# Reshaping a nanobody interface with a colicin immunity protein

The target was a colicin immunity protein from Enterobacterales: MSMKLIEIAQALLDSKLTADEYESQYLNVWRKERDDGTLRNDSNDVGYCAAELFSLADCYTSSPNRDGSDLDENELKIEVKKTLEKYNFLKKE

The starting nanobody, numbered sequentially along its chain, was: QLQLVESGGGLVQAGGSMRLSCAASRNFLFISMGWHRQAPGKQRELVAKIVTELIRYADSVKGRFTISRDNTKNTVYLQMNSLKVEDTAVYYCAALDYEDVEEYWGQGTQVTVSS

Structure prediction before any mutation:
């Protein structure tokens, strides 16, 4: 059950987290839920959404040396919004 | 266990083209898939990645390489055009499995570009 991960992504879009704060919090919660088996209990849209968001967070960097394979903050927010819409987790702004 | 099998590597002259394939051993839903490469004496680097509809390329290959997938075959392709000697490397397919959140890696396929 990964609604905590979804809520972190919603907080990014609500500007309650910077992209750096989002990346750190998302990855920390992801690793905890992986290690305690919580992710393995997801067999639905929550689990798919959380895994896509993980892959997007893995692409993000704030480094000025970012490569074309990396996302910046604006690109991250765009892709997070698309992912939340795809699975019907986008909150009304 | 999920296995990823690369094919299509080999020797090619500079300016040439080559297509790599990466097939999954069974039907799984992949959250993300991509290609990495490792040249002699260098660190492994991301070449191209697909996350659902998002496609990203390393700057060194943008405009020359194209990643694509065939969901009916659980296969990801890397079309490599205008190859350069510096593209010489072992190319690895990688995928993120939803269920166990582990990265799965293929064995690698050698691509050698001669001048």
């Amino acid at each position: 059950m990964s609604m905590k991960l979804i809520e972190i992504a919603q907080a990014l879009l609500d500007s309650k987290l910077t992209a750096d704060e989002y990346e750190s919090q998302y990855l920390n919660v992801w690793r905890k839920e992986r290690d305690d088996g919580t992710l393995r209990n997801d067999s639905n849209d929550v689990g798919y959404c959380a895994a896509e968001l993980f892959s997007l967070a893995d692409c993000y960097t704030s480094s000025p040396n970012r490569d074309g394979s990396d996302l910046d903050e604006n690109e991250l927010k765009i892709e997070v919004k698309k992912t939340l819409e795809k699975y019907n987790f986008l909150k009304k702004e | 266990q999920l296995q990823l099998v690369e094919s299509g590597g080999g020797l090619v002259q500079a300016g040439g083209s080559m297509r790599l394939s990466c097939a999954a051993s069974r039907n799984f839903l992949f959250i993300s898939m991509g290609w990495h490469r490792q040249a002699p004496g260098k660190q492994r680097e991301l070449v191209a990645k697909i996350v659902t509809e998002l496609i990203r390329y390393a700057d060194s290959v943008k405009g020359r390489f194209t990643i694509s997938r065939d969901n009916t075959k659980n296969t990801v392709y890397l079309q490599m055009n205008s190859l350069k000697v510096e593209d010489t490397a072992v190319y690895y397919c990688a995928a993120l499995d939803y269920e166990d959140v582990e990265e799965y890696w293929g064995q690698g396929t050698q691509v050698t570009v001669s001048s």

All structures were computed, and every verdict on binding came from a predicted interface score rather than a measurement.

## CDR2 and CDR3 at the target's loop and helices

The first trial, Y57R in CDR2, gave a poorer predicted binder than its parent, the best design so far. Tyrosine and arginine both made a backbone-to-backbone hydrogen bond with target S69, so the contacts did not explain the loss.

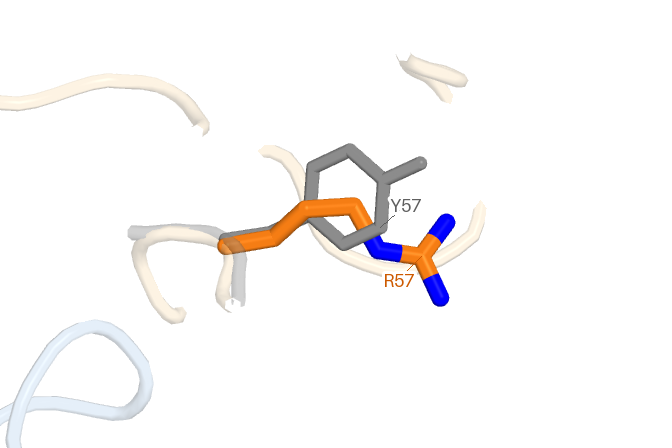
Y57R is shown with the old side chain gray and the new one orange; target residues, blue in the close-ups, are too distant to appear here. Each close-up shows one of several predicted models, with close polar atoms joined by dashes; the description keeps to bonds found in a majority of the models.

Trial 2 paired L54E with Y98L and was computed to be strongly unfavorable. Binder L54 had rested against target L71 and E79, while binder Y98 lay on target G47, Y48 and A51. The variant could not be placed with confidence. A new carboxylate near target E79 may have been repelled, and leucine may have covered the helix less well than a ring, but the two effects could not be separated.

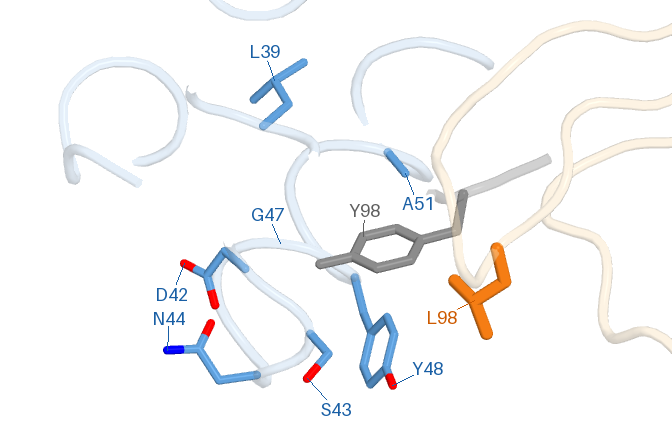
Y98L is shown with nearby target residues, including G47, Y48 and A51.

With Y57R, Y98S and E99R together, trial 3 was inferior by the score. Binder R57 kept the backbone bond to target S69, but serine at 98 gave up the tyrosine's packing on target G47, Y48 and A51. Binder E99 had only grazed target R40, and arginine there found no lasting partner. The lost packing was a plausible cost, although Y57R had already hurt on its own.

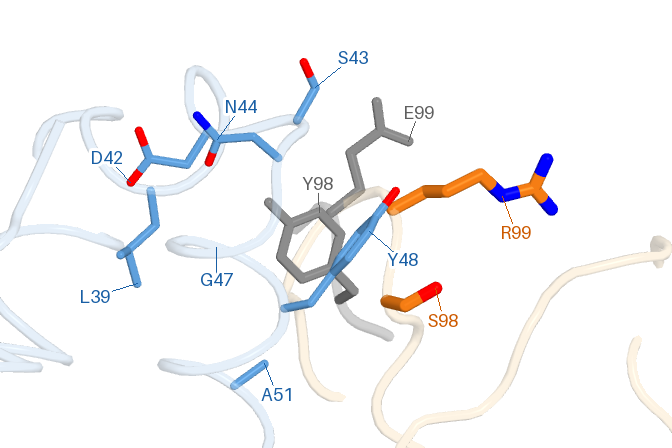
Y98S and E99R are shown with target residues including L39, G47, Y48 and A51.

Trial 4 combined V51Y, R56Y and Y98L, producing a much poorer predicted binder. In the parent, V51 sat against target S55 and L56. Binder R56 hydrogen-bonded to the backbone of target G68 and D70, lay along S69 and L71, and formed a salt bridge with E75. No reliable pose emerged for the variant. Two bulky rings may have crowded CDR2 while CDR3 lost its own.

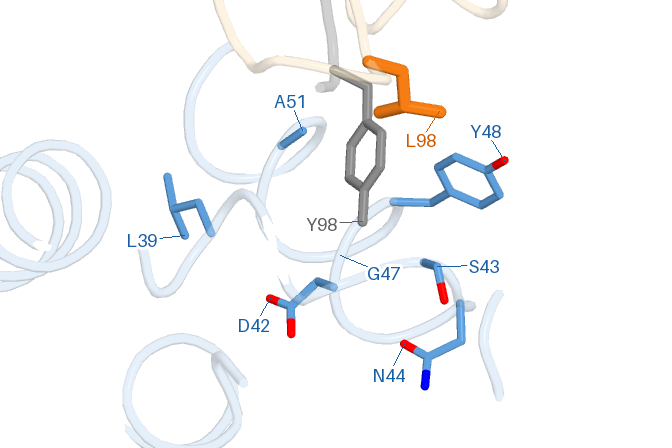
Y98L is shown with the variant laid onto the parent's pose, near target G47, Y48 and A51.

Trial 5 combined L54A, R56L and Y57R, producing a better predicted binder that became the parent. Binder A54 still touched target E79 but no longer L71. Leucine at 56 gave up the arginine's polar bonds and nestled against target C59, S69 and L71, a partly hydrophobic patch suited to an aliphatic side chain. The backbone of binder R57 now bonded to target G68 as well as S69.

The pose also shifted. Binder L96 reached target S55, and binder Y98 gained both packing and a hydrogen bond with target E52. Smaller side chains at 54 and 56 may have allowed this reseating, though no single change could take the credit.

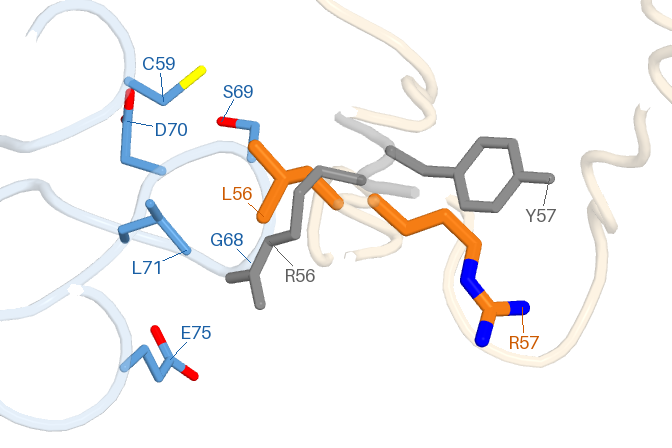
R56L and Y57R are shown with target C59, G68, S69, D70, L71 and E75.

## CDR1 beside target Y48

L29R, in trial 6, was computed to be unfavorable. Both the leucine and the arginine leaned on target Y48, so the contacts offered no clear cause. Possibly a compact nonpolar group suited that ring better than a flexible, charged one that gained no salt bridge.

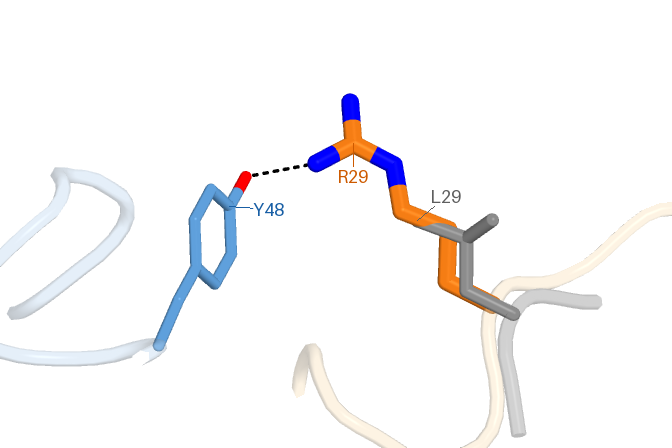
L29R is shown beside target Y48.

## The CDR2 strand and the CDR3 side chains

In trial 7, R57S left the score about where it was, and the parent kept its arginine. Serine made the same backbone bonds to target G68 and S69. This suggested that, in this pose, the position contributed mainly through its main chain.

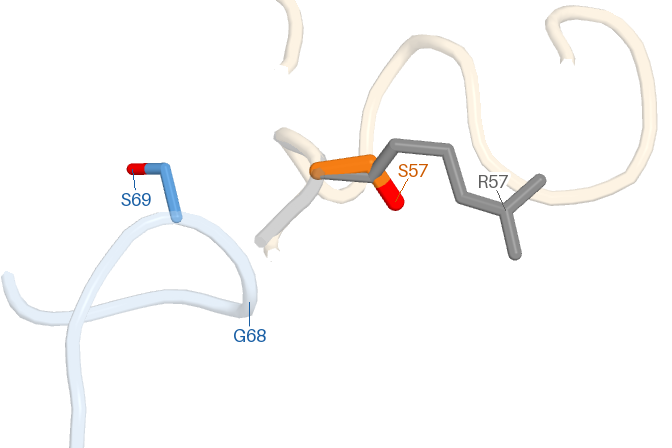
R57S is shown with target G68 and S69.

Trial 8 introduced E53W and V101F and was far inferior by the score. Binder E53 had been in marginal contact with target K82, and binder V101 had fitted against target W30 and F54. The variant had no dependable pose. Either aromatic replacement might have been too large for its site, and tryptophan also removed a negative charge near the lysine.

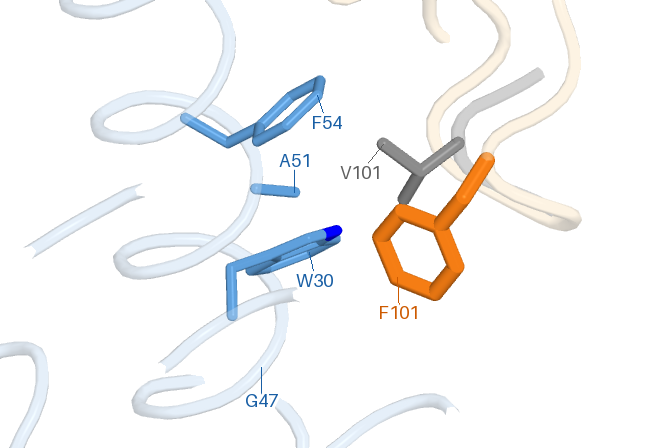
V101F is shown with the variant laid onto the parent's pose, among target W30, G47, A51 and F54.

The single change L56I made trial 9 a much poorer predicted binder. The leucine had packed against target C59, S69 and L71, whereas the isoleucine variant could not be confidently positioned. These residues have the same size and similar hydrophobicity, so shape was the likely issue. Isoleucine branches next to the backbone, which may have disturbed the fit against the target loop.

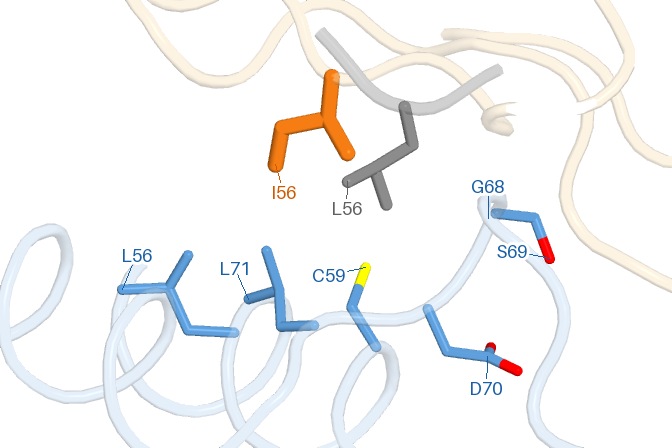
Binder change L56I is shown with target L56, C59, G68, S69, D70 and L71.

Y98A, tested alone in trial 10, was computed to be highly unfavorable. The tyrosine had lain against target Y48 and E52 and hydrogen-bonded to E52. Alanine offers neither a broad ring nor a hydroxyl, and no convincing pose remained, suggesting that binder Y98 anchored this arrangement.

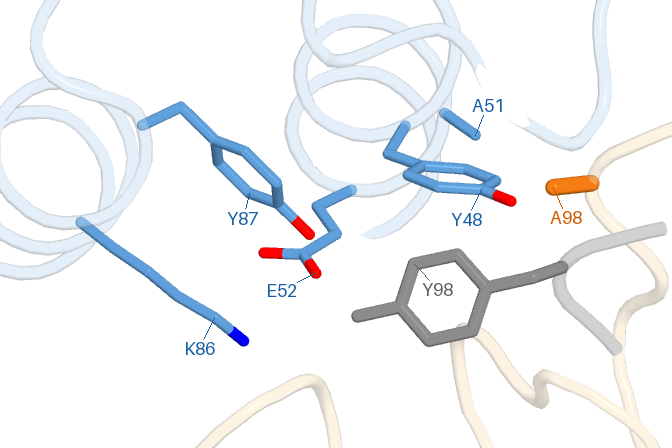
Y98A is shown with target Y48, A51, E52, K86 and Y87.

## Around target E52 and its helix

Trial 11 brought together I31T, T52V and Y98A and was far inferior by the score. Binder T31 kept the isoleucine's contacts with target A51 and E52 and added a hydrogen bond to S55. Binder V52 stayed on target E52 and also reached target L56. Binder A98, however, touched only target A51, with the tyrosine's contacts gone. Given trial 10, the missing ring was the likeliest cause.

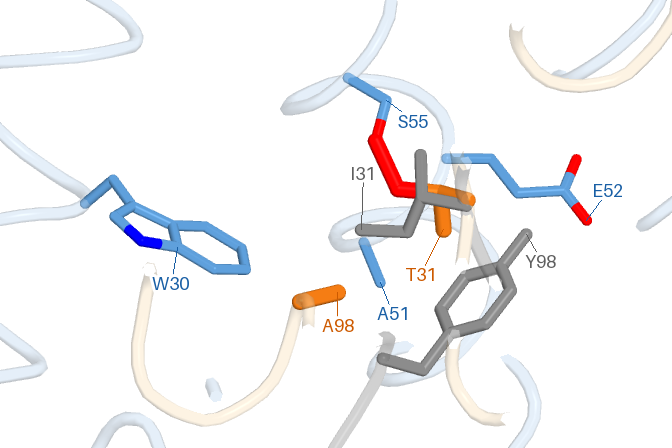
Y98A and I31T are shown with the old binder laid onto the new pose, near target W30, A51, E52 and S55.

In trial 12, T52D yielded a much poorer predicted binder. Like the threonine, the aspartate sat against target E52, but it now brought two negative charges together. It did form a salt bridge with target K86. Among other rearrangements, binder Y98 lost its hydrogen bond to target E52, and binder V51 and L96 lost contact with target C59 and S55, respectively. Repulsion and these losses apparently outweighed the new ion pair.

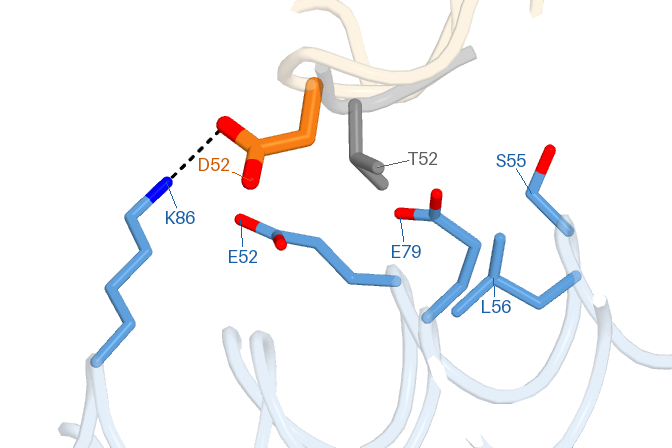
T52D is shown with target E52, S55, L56, E79 and K86.

The combination of T52H, A58R and V101F in trial 13 was computed to be unfavorable. Histidine kept the contact with target E52. Binder A58 had only skimmed the target loop, whereas arginine formed a salt bridge with its D67. Phenylalanine at 101 stayed on target W30 but exchanged F54 for R34 and L39. Elsewhere, several contacts moved, and binder Y98 stopped packing against target E52. Again a new salt bridge was not enough, although the loss could not be assigned to one change.

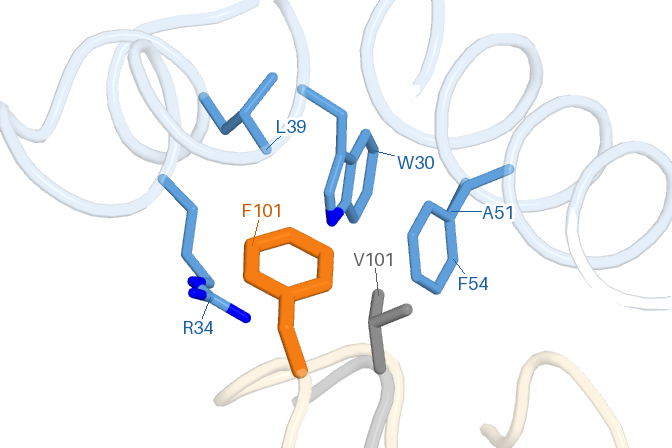
V101F is shown with target W30, R34, L39, A51 and F54.

## CDR2 packing and CDR3 position 98

Trial 14, with V51T, L56Y and Y98R, was greatly inferior by the score. Binder V51 had touched target S55 and C59, binder L56 had filled the patch beside target L71, and binder Y98 had engaged target Y48 and E52. The new contacts could not be reliably modelled. Arginine might in principle pair with a glutamate, but this trial replaced two residues that had each proved sensitive alone.

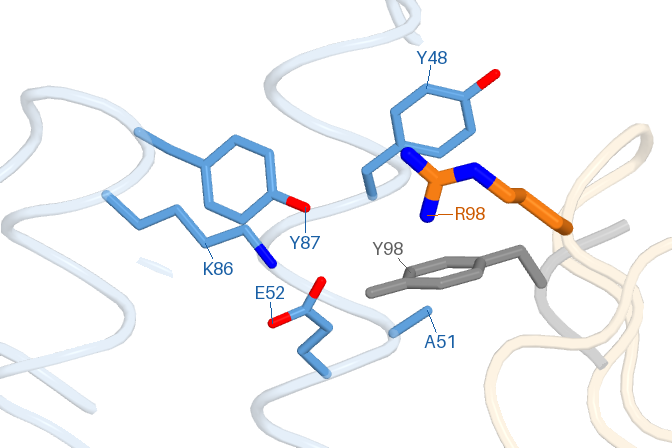
Y98R is shown with target Y48, A51, E52, K86 and Y87.

K49D, R57L and Y98F made trial 15 a far poorer predicted binder. Binder K49, which bridged to target D58 in the starting design, only brushed target C59 in this parent, and binder R57 bonded through its backbone. The variant gave no trustworthy pose. Phenylalanine lacks the hydroxyl for bonding to target E52, and aspartate may have been unwelcome near target D58, so the trial did not show whether the ring alone would suffice.

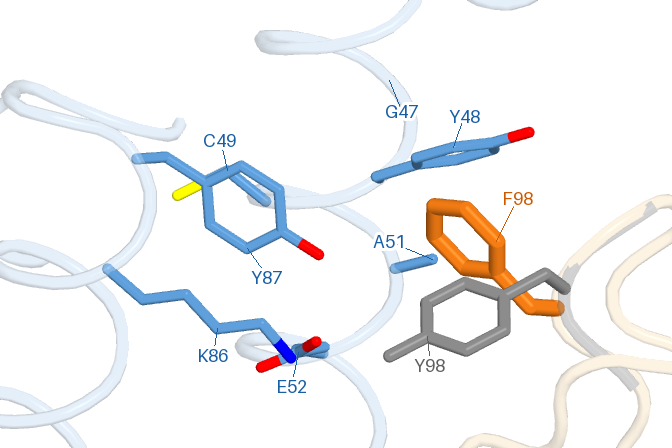
Y98F is shown with the variant laid onto the parent's pose, near target residues including Y48, A51 and E52.

Trial 16 paired A54R with Y98D and was computed to be very unfavorable. Binder A54 had touched target E79, but without a credible pose there was no evidence that arginine paired with it. Aspartate at 98 removed the ring from target Y48 and probably put a negative charge near target E52.

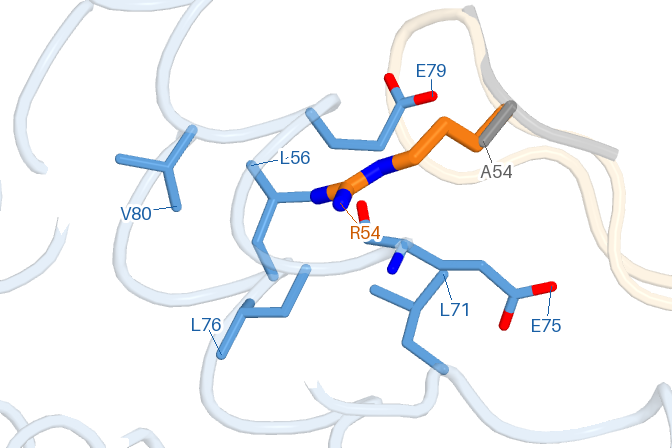
A54R is shown with the variant laid onto the parent's pose, near target residues including L71, E75 and E79.

## The helix face from target Y48 to L56

T52V on its own, in trial 17, was superior by the score and was carried forward. Valine kept the threonine's contact with target E52 and added one with target L56, although binder L96 slipped off target S55. The change swapped a hydroxyl for a methyl with almost no difference in shape, which probably suited the neighboring leucine. It also fitted the result with aspartate, whose charge had fared poorly here.

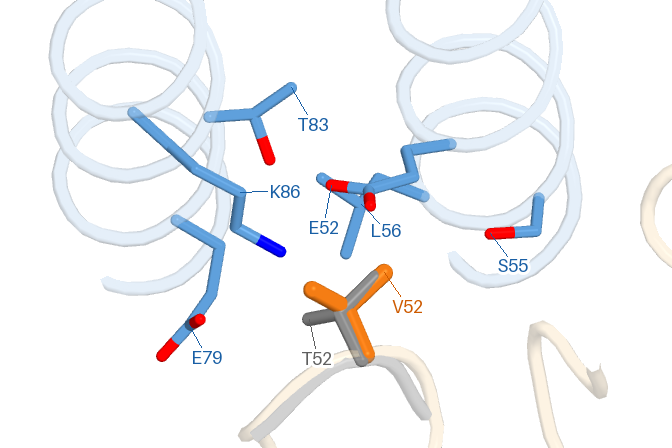
T52V is shown with target E52, S55, L56, E79, T83 and K86.

Trial 18 applied Y98A to this parent and gave a much poorer predicted binder. Without the tyrosine's packing on target Y48 and E52 and its hydrogen bond, the pose was again uncertain. The extra contact from binder V52 evidently could not compensate.

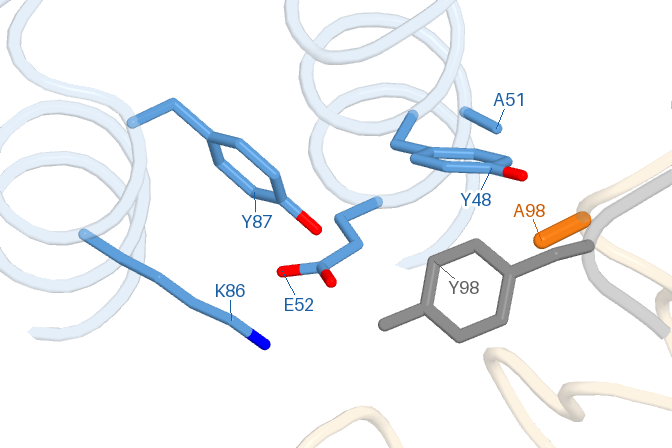
Y98A is shown among target Y48, A51, E52, K86 and Y87.

In trial 19, I31T with D100N was computed to be favorable, and both changes were kept. In this parent, I31 touched only target A51. Threonine touched target A51 and E52 and hydrogen-bonded to S55, a sensible match for a partly polar stretch of helix. Binder D100 had lacked a stable partner, while asparagine lightly touched target W30 and R34. Binder V51 also gained contact with target L56. The hydrogen bond was an appealing explanation, but neither change was tested alone.

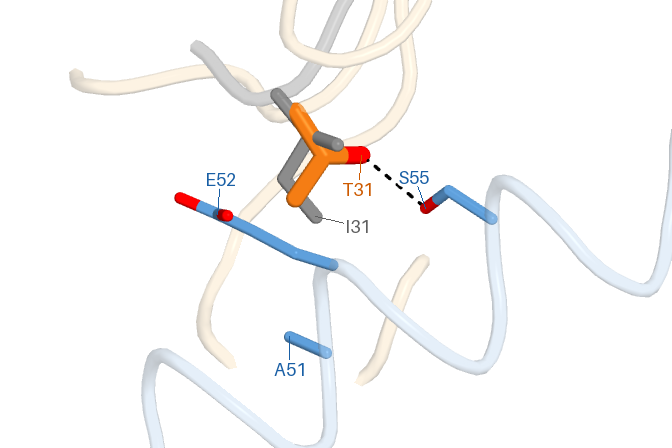
I31T is shown with target A51, E52 and S55.

## The whole interface

The best design came from trial 19 and carried I31T, T52V, L54A, R56L, Y57R and D100N. It was a far better predicted binder than the start, with a confidently modelled interface.

Its sequence was: QLQLVESGGGLVQAGGSMRLSCAASRNFLFTSMGWHRQAPGKQRELVAKIVVEAILRADSVKGRFTISRDNTKNTVYLQMNSLKVEDTAVYYCAALDYENVEEYWGQGTQVTVSS

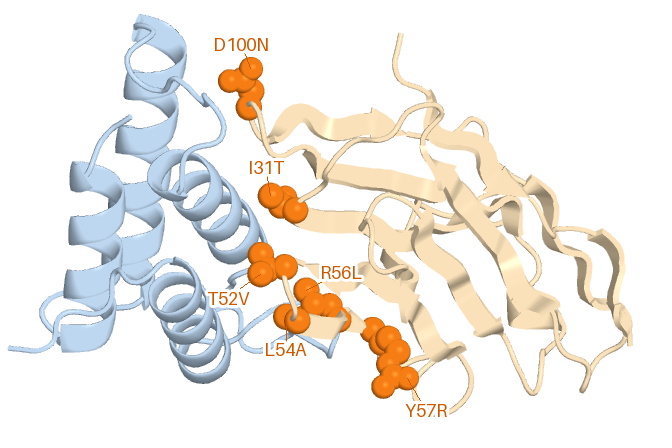
The final complex is shown with the target pale blue, the binder pale orange and the side chains that differ from the start as orange spheres.

The predictions favored a binder that held both the target helix around E52 and the target loop from D67 to L71. The clearest preferences were tyrosine at binder position 98, lying on target Y48 and bonding to E52, and leucine at binder position 56, fitted against target C59, S69 and L71. Along the helix they favored compact side chains, with valine at 52 supported by a single change. Threonine at 31 and alanine at 54 succeeded only in combinations, and the binder's original V51 and V101 supplied further nonpolar packing.

The target loop was also held by backbone hydrogen bonds involving binder positions 57 and 59, and serine served about as well as arginine at 57. Binder E53 ended up in a salt bridge with target K82.

The predictions argued against shrinking binder Y98, putting isoleucine at 56 or placing an acid beside target E52. Aromatic replacements at binder positions 51, 53, 56 and 101 appeared only in losing combinations, which made them suspect without proving them harmful. New salt bridges did not rescue variants that disturbed the existing contacts, so close fit appeared to matter more than added charge pairs.